An antibody Fv against a Bacteroidota HMA domain protein

The starting design is an antibody Fv that lies across a helical face and the adjoining loops of an HMA domain-containing protein from Bacteroidota. Nothing here is measured in a laboratory: the structures and the effect of each change are all computed.

Target: MKVLGMILSMLMITGLSYAQSTQEAEIKTSAECGSCKERLEGKLNYVGGIRFAELDVESKMLTVKFSPKKISLEEIRTIISELGYDADDVKANPEAVEKLPSCCKPGGMEK

Starting design: VH: QVQLQQPGSELVRPGASVKLSCKASGYPVYEYATHWVKQRPGQGLEWIGNIDPLLRTLNYNEKFKRKATLTVDTSSNTAYMELSSLTSEDSAVYFCTVKQLEYWGQGTSVTVSS VL: DVVMTQTPLSLPVSLGDQASISCRSSQSLVDDDGNNFVHWYLQKPGQSPKLLIYKISNRASGVPDRFSGSGSGTDFTLKISRVEAEDLGVYFCSQANKLPATFGGGTKLEIK

Here is the predicted structure of the unmutated complex.
């Protein structure tokens, strides 16, 4: 009955894939201040496919809930980079960093 | 606070084009997608399209794909919509709106008259 | 395209009455998309839409607490607990979860 066992295993994998319409992830950012929180949350909470985004300024961790069929985690990291912040291994876009408020630039205040 | 300024009215001739402006204040125009909406007298609201310079996205309602052209000028903090080959069907109030339709300009009334 | 069906088309009330306005979407919005861009507005003649409720249930700044919004899936409701004379006008809903964004046809709130 090896064929039946293989079918059940494939059904379990397929069933798990179908169970998730949204995913939650944490992204480490370079964001250091309340202005960074407002900019990141203000953009990300109005991107299609993102249900919510919340930055913890102390840890610099951004929590995001999103629909992977509409937007990927890599695309979310890219948006953060285009706003001028590091997002996990994705480095901030240098042109975007130049446009940051002074408290948000590298070496700004950590709060 | 977010504010959007639009000129009050435009009078244009059939066949011409018009470029409508939407000047953002209280935020950089590239931080939100700018949407455009048409409202004809006594009729409902129709979404024309949106542009997001940060994400480099540009979406049109198929109905308006050949009518409207959306752009953004970040140096003047202004979004634009150009309407081409104007007919009487284009006479309407045109709104710009941001934050996924939360904040609205006051609208520009376009009148196409021969 | 998502069709937003708004009822009633006309809602005559007396001052102090409770009012309820419904929008129904042709496709599920909240459960499937990861977004909740469903909003309610009041539009007075010659004016732009004024935001009342954003993201289904959040009151916009300066909006009295007599306005509340609720809903999920395909069914969304705006309630006014005690209608005042300033509430006169046309109410409509919108969705921006799925492009093209679409709007309800409107409900005219009329004081008897």
């Amino acid at each position: 009955m090896k064929v039946l066992g293989m079918i059940l295993s494939m059904l379990m994998i397929t069933g798990l894939s179908y169970a998730q319409s949204t995913q939650e992830a944490e992204i480490k950012t370079s964001a250091e201040c309340g202005s960074c929180k407002e900019r990141l949350e203000g953009k990300l909470n109005y991107v299609g496919g993102i249900r919510f985004a919340e930055l913890d300024v102390e840890s610099k961790m951004l929590t995001v809930k999103f629909s992977p069929k509409k937007i990927s985690l890599e695309e979310i990291r890219t948006i953060i980079s285009e706003l001028g912040y590091d997002a996990d291994d994705v480095k901030a876009n240098p042109e975007a960093v130049e446009k940051l408020p002074s408290c948000c630039k590298p070496g700004g205040m950590e709060k | 606070q977010v504010q959007l300024q639009q000129p009050g009215s435009e009078l244009v001739r059939p066949g011409a084009s018009v470029k409508l402006s939407c000047k953002a204040s209280g935020y950089p125009v590239y931080e939100y997608a700018t949407h455009w909406v048409k409202q004809r007298p006594g009729q409902g609201l129709e979404w024309i399209g949106n542009i997001d310079p940060l994400l480099r996205t540009l979406n049109y309602n198929e109905k308006f794909k050949r009518k409207a052209t959306l752009t953004v000028d970040t140096s003047s903090n202004t979004a634009y919509m150009e309407l081409s080959s104007l007919t009487s069907e284009d006479s309407a109030v045109y709104f710009c709106t941001v934050k996924q339709l939360e904040y609205w300009g006051q609208g520009t009334s376009v009148t196409v008259s021969s | 395209d998502v069709v937003m069906t708004q009822t009633p088309l006309s809602l005559p009330v007396s001052l102090g009455d409770q009012a309820s306005i419904s929008c129904r979407s042709s496709q599920s919005l909240v459960d499937d998309d990861g977004n909740n861009f469903v909003h309610w507005y009041l539009q007075k003649p010659g004016q732009s839409p004024k935001l009342l409720i954003y993201k289904i249930s959040n009151r916009a700044s300066g909006v009295p607490d007599r306005f509340s919004g609720s809903g999920s899936g395909t069914d969304f409701t705006l309630k006014i607990s005690r209608v005042e004379a300033e509430d006169l006008g046309v109410y409509f809903c919108s969705q921006a979860n799925k492009l093209p964004a679409t709007f309800g046809g409107g409900t005219k709130l009329e004081i008897k």

HC and LC mark the binder's heavy and light chains, numbered sequentially along each chain, and residues without either mark belong to the target.

HC Glu31 and HC Asp52 form salt bridges with Arg39 and Lys43, while HC Leu54 and HC Leu55 cover a helical patch around Ile79 and Leu83. Tyr46 is surrounded by HC Lys99, HC Gln100, HC Glu102, LC Phe37 and LC Lys55. Nearby, LC Asn35 hydrogen-bonds to the backbone of the loop from Val47 to Ile50. Each mutant is built on and compared with the template, the best design up to that point.

The first mutant combines HC D52T, L54T and L55P and is predicted to weaken binding greatly. It has no reliable docked structure, so the explanation rests on what it removes. Threonine cannot replace the salt bridge from HC Asp52 to Lys43, and the other changes reduce the hydrophobic cover over Ile79 and Leu83. Any of these could be costly.

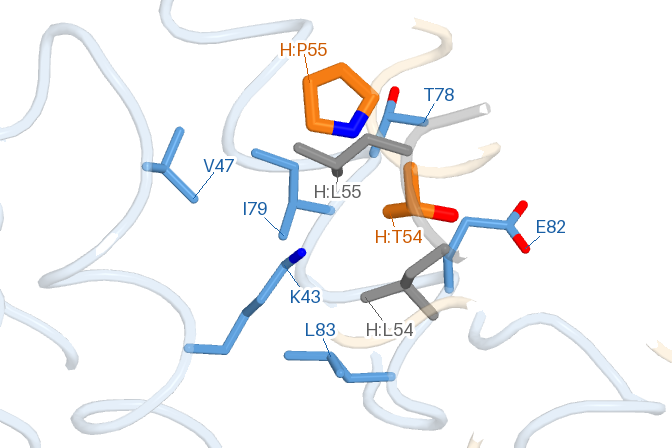
HC L54T and L55P near Lys43, Ile79, Glu82 and Leu83, with old side chains gray, new ones orange and target residues blue. These views use one predicted model apiece and draw its polar contacts as dashes; a bond that most other predictions lack is treated as absent in the text.

HC K99M with LC D31E is predicted to leave binding about the same. Methionine only grazes Tyr46, against which the lysine rested, and LC Lys55 also slips off that ring. LC Glu31 gives up the aspartate's faint contact with Ser21. A positive charge at HC 99 appears dispensable, and the template stays.

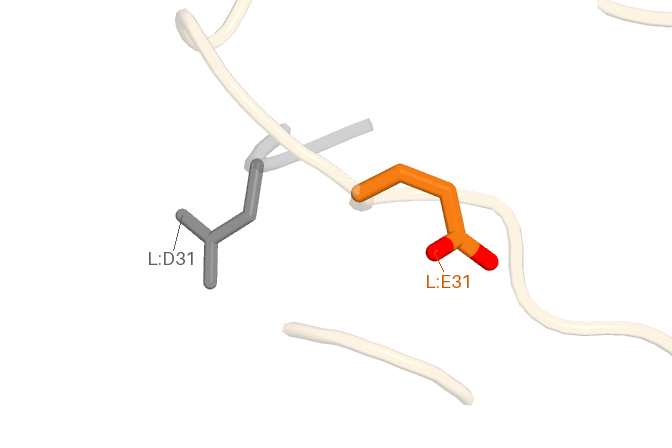
LC D31E, with no target residue close enough to be drawn.

Pairing HC L55V with LC D31E is predicted to weaken binding. Valine still meets Ile79, and LC Glu31 again finds no steady partner. Elsewhere, LC Gly34 loses its backbone hydrogen bond with Arg51, and LC Asn35 loses its bonds to Val47 and Gly49. Since the previous mutant tolerates LC D31E, the shorter valine is the likelier cause, perhaps by shifting how the Fv sits.

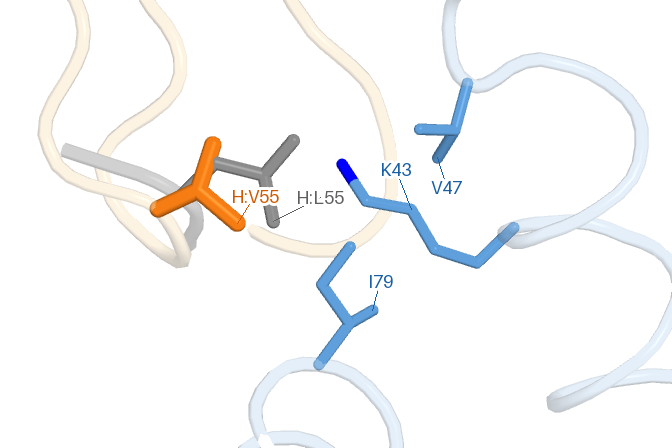
HC L55V beside Lys43, Val47 and Ile79.

HC P28D and K99N together are predicted to strengthen binding, and this mutant becomes the template. Neither proline nor aspartate at HC 28 holds a steady contact, and HC Asn99 lies against Tyr46 as the lysine did. The contacts do not explain the gain, although both changes make the binder more negative, which may suit a helix bearing Arg39 and Lys43.

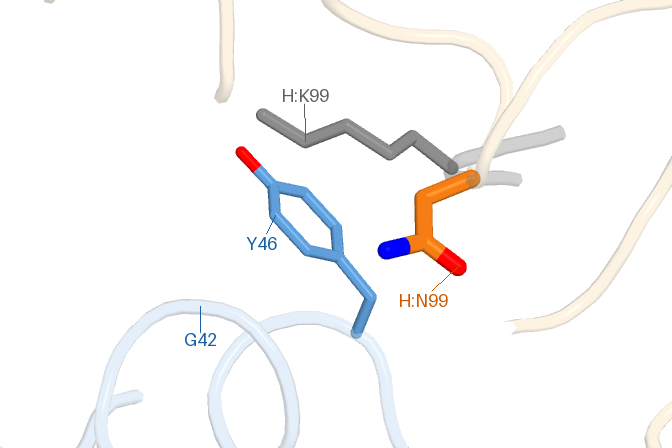
HC K99N with Gly42 and Tyr46.

A large weakening of binding is predicted for HC Y32E with LC D31Y, and the complex cannot be placed with confidence. In the template, HC Tyr32 leans on Lys43, and LC Asp31 sits at the fringe near Thr22 and Arg51. The mutant trades a ring for a carboxylate at the first site and does the reverse at the second. Their effects cannot be separated.

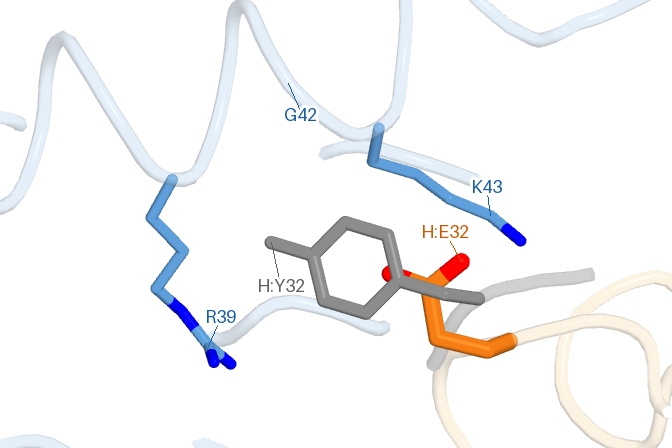
HC Y32E near Arg39, Gly42 and Lys43.

The mutant carrying HC L55F and L101I is predicted to weaken binding sharply, with no dependable binding pose. In the template, HC Leu55 fits among Lys43, Val47 and Ile79, and HC Leu101 touches Tyr46. Both replacements remain hydrophobic, so shape is the probable difficulty: phenylalanine is broader and stiffer than leucine, and isoleucine branches closer to the backbone.

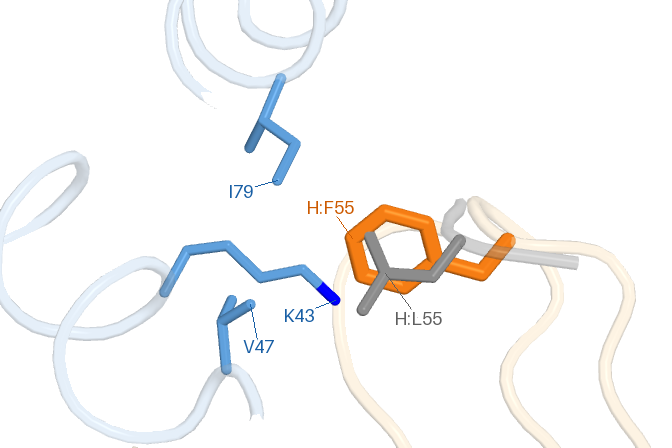
HC L55F among Lys43, Val47 and Ile79.

HC E31V plus LC K55L is predicted to weaken binding. Valine keeps the backbone hydrogen bond to Lys43 and the contact with Leu83, but gives up the salt bridge to Arg39. LC Leu55 rests against Tyr46 and cannot donate the lysine's hydrogen bond to the Asn45 backbone. Hydrophobic contact apparently does not make up for the polar interactions lost at one or both sites.

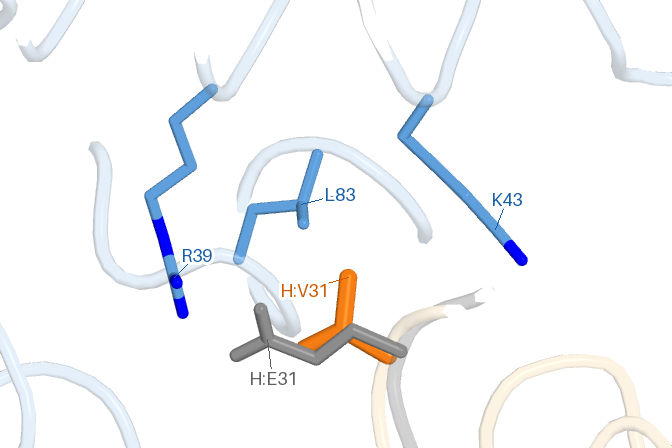
HC E31V with Arg39, Lys43 and Leu83.

With HC L54F, HC N99R and LC N35V, binding is predicted to weaken greatly, and no trustworthy complex emerges. Valine lacks the amide through which LC Asn35 bonds to the backbone of Val47, Gly49 and Ile50, which makes it a strong suspect. Larger side chains also replace HC Leu54, against Glu82 and Leu83, and HC Asn99, against Tyr46, so the cause remains open.

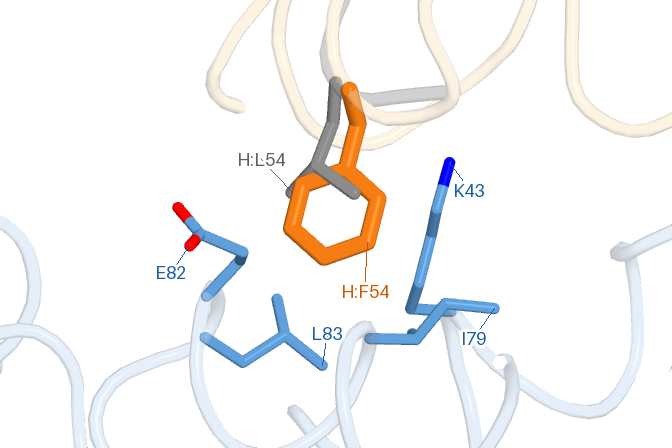
HC L54F near Lys43, Ile79, Glu82 and Leu83.

The combination of HC E31T, HC N99R and LC D31E is predicted to strengthen binding and becomes the template. HC Thr31 keeps the Lys43 backbone bond and the Leu83 contact without the Arg39 salt bridge, so that bridge is not essential. HC Arg99 lies against Tyr46 and adds a hydrogen bond to it, and HC Glu102 also engages that residue. LC Glu31 only brushes Ser21 and Arg51. A fuller network around Tyr46 may account for the gain, though no change is tested alone.

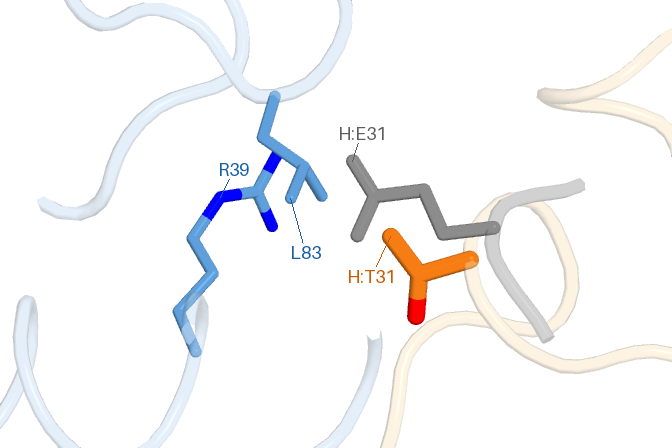
HC E31T beside Arg39 and Leu83.

HC L55Y with LC D33A is predicted to weaken binding by a wide margin. Tyrosine reaches Ile79 but loses the leucine's contact with Lys43. Alanine loses the backbone hydrogen bond that LC Asp33 makes with Lys70 and only skims the surface. The bonds from LC Gly34 to Arg51 and from LC Asn35 to Gly49 also go, and a new salt bridge between HC Asp28 and Arg39 does not compensate.

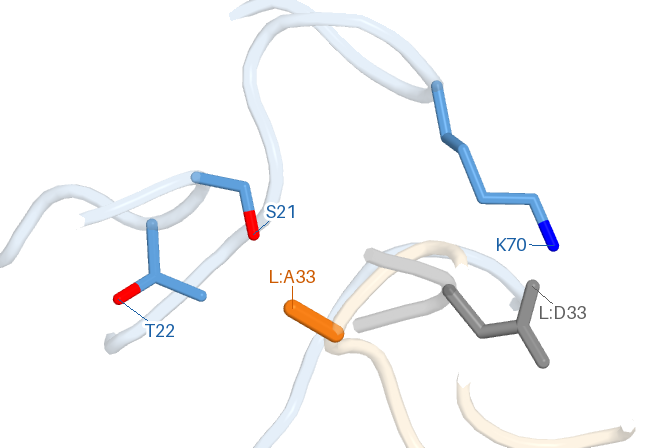
LC D33A near Ser21, Thr22 and Lys70.

For HC Y30F, HC L55G and LC D32R, the prediction is much weaker binding. HC 30 remains at the margin near Glu82, and LC Arg32 loses the aspartate's slight contacts with Ser21 and Ser67. Glycine leaves Ile79 without its leucine partner and hardly reaches Lys43. LC Asn35 exchanges its contacts with Val47 and Gly48 for bonds to Asn45 and Arg51, suggesting a shifted fit to which the missing leucine plausibly contributes.

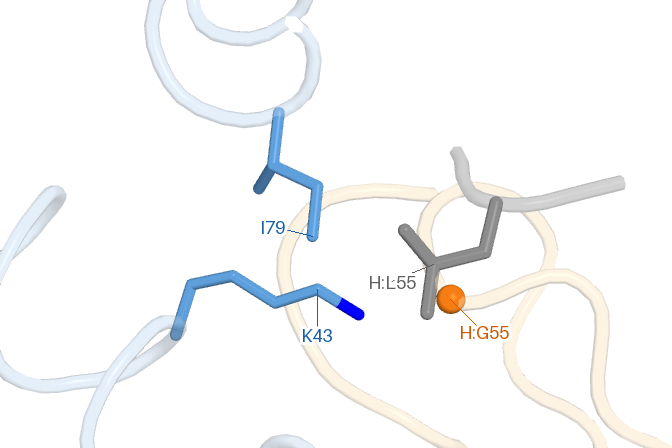
HC L55G with Lys43 and Ile79.

LC E31D, D32K and K55R together are predicted to have little effect on binding, so the template stays. LC Asp31 gains a salt bridge with Lys70, and LC Lys32 a backbone hydrogen bond with Arg51. HC Asp28, HC Tyr30 and LC Asp33 also pick up polar contacts. However, LC Arg55 loses the lysine's hold on Asn45 and Tyr46, and LC Gly34 releases Arg51. Gains and losses seem to cancel.

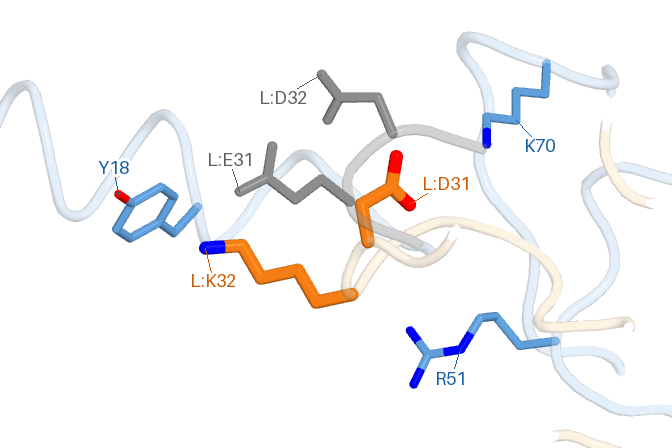
LC D32K and E31D near Tyr18, Arg51 and Lys70, with the old binder laid onto the new pose.

HC Y32F, D52G and L54F are predicted to weaken binding severely, leaving the pose uncertain. HC Tyr32, which rests on Gly42 in the template, loses only its hydroxyl. Glycine abolishes the Lys43 salt bridge, and a rigid ring replaces the leucine against Glu82 and Leu83. As in the first mutant, HC Asp52 and HC Leu54 go together, so their contributions cannot be told apart.

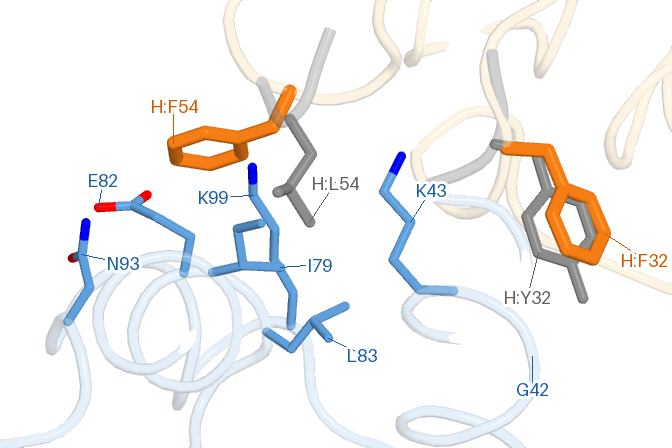
HC L54F and Y32F near Gly42, Lys43, Ile79, Glu82 and Leu83, with the mutant laid onto the template's pose.

HC Y32K with HC R99N is predicted to strengthen binding, and both changes enter the template. Where tyrosine simply lay against Gly42, lysine hydrogen-bonds to its backbone, a role suited to a long, flexible donor. HC Asn99 retains contact with Tyr46 without the arginine's hydrogen bond, which is evidently not required. LC Gly34 lets go of Arg51, but HC Asp28 pairs with Arg39, HC Tyr30 bonds to Glu82, and HC Leu54 reaches Ile79. The gain may come from this closer seating of the heavy chain.

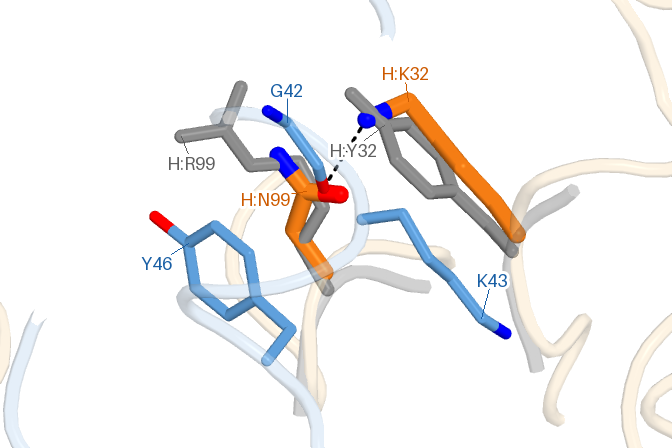
HC Y32K and R99N with Gly42, Lys43 and Tyr46.

LC D32G, D33T and F37Y are predicted to weaken binding substantially, and the mutant finds no convincing pose. In the template, LC Asp32 and LC Asp33 make backbone hydrogen bonds with Arg51 and Ser67, and LC Phe37 rests against Tyr46. Removing the acids may loosen the loop or reduce its attraction to Arg51 and Lys70, while the added hydroxyl may crowd Tyr46.

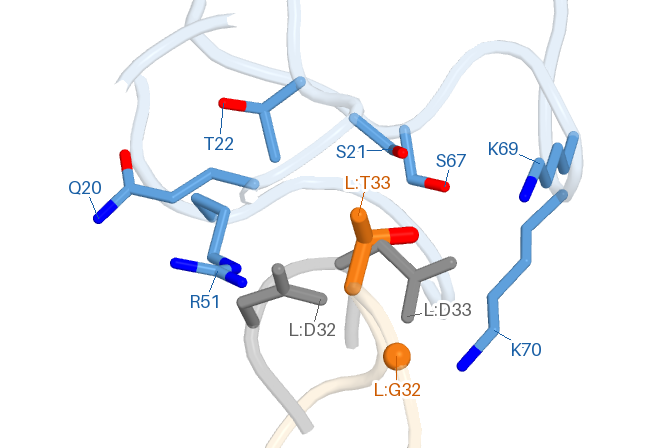
LC D33T and D32G near Ser21, Arg51, Ser67 and Lys70, with the mutant laid onto the template's pose.

The best design overall carries HC P28D, E31T, Y32K and K99N together with LC D31E. It is predicted to bind much more strongly than the starting design, with a confidently modelled interface.

Final design: VH: QVQLQQPGSELVRPGASVKLSCKASGYDVYTKATHWVKQRPGQGLEWIGNIDPLLRTLNYNEKFKRKATLTVDTSSNTAYMELSSLTSEDSAVYFCTVNQLEYWGQGTSVTVSS VL: DVVMTQTPLSLPVSLGDQASISCRSSQSLVEDDGNNFVHWYLQKPGQSPKLLIYKISNRASGVPDRFSGSGSGTDFTLKISRVEAEDLGVYFCSQANKLPATFGGGTKLEIK

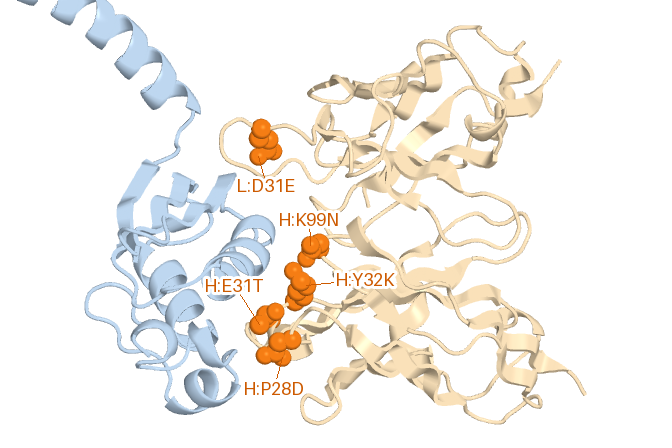
The final complex, with the target pale blue, the binder pale orange and side chains that differ from the start as orange spheres.

The predictions favor a binder that covers Ile79 and Leu83 with leucines at HC 54 and 55 and meets Lys43 with an aspartate at HC 52. Every mutant altering these positions fares worse, whether with smaller or aromatic side chains, though always alongside other changes. Along the helices, the favored arrangement has an acid at HC 28 for Arg39, tyrosine at HC 30 for Glu82, threonine at HC 31 against Leu83, and lysine at HC 32 for the Gly42 backbone.

Tyr46 is best enclosed by LC Phe37 and the polar HC Gln100 and HC Glu102, while HC 99 accepts either asparagine or arginine. The exposed backbone from Asn45 to Ile50 favors hydrogen-bonding partners, namely LC Lys55 and LC Asn35, and hydrophobic replacements there appear only in mutants predicted to bind more weakly. Near Arg51 and Lys70, the predictions favor an acid at LC 31 and aspartate at LC 33. They argue against giving up the fitted leucines or these polar anchors for extra bulk or new contacts at the rim.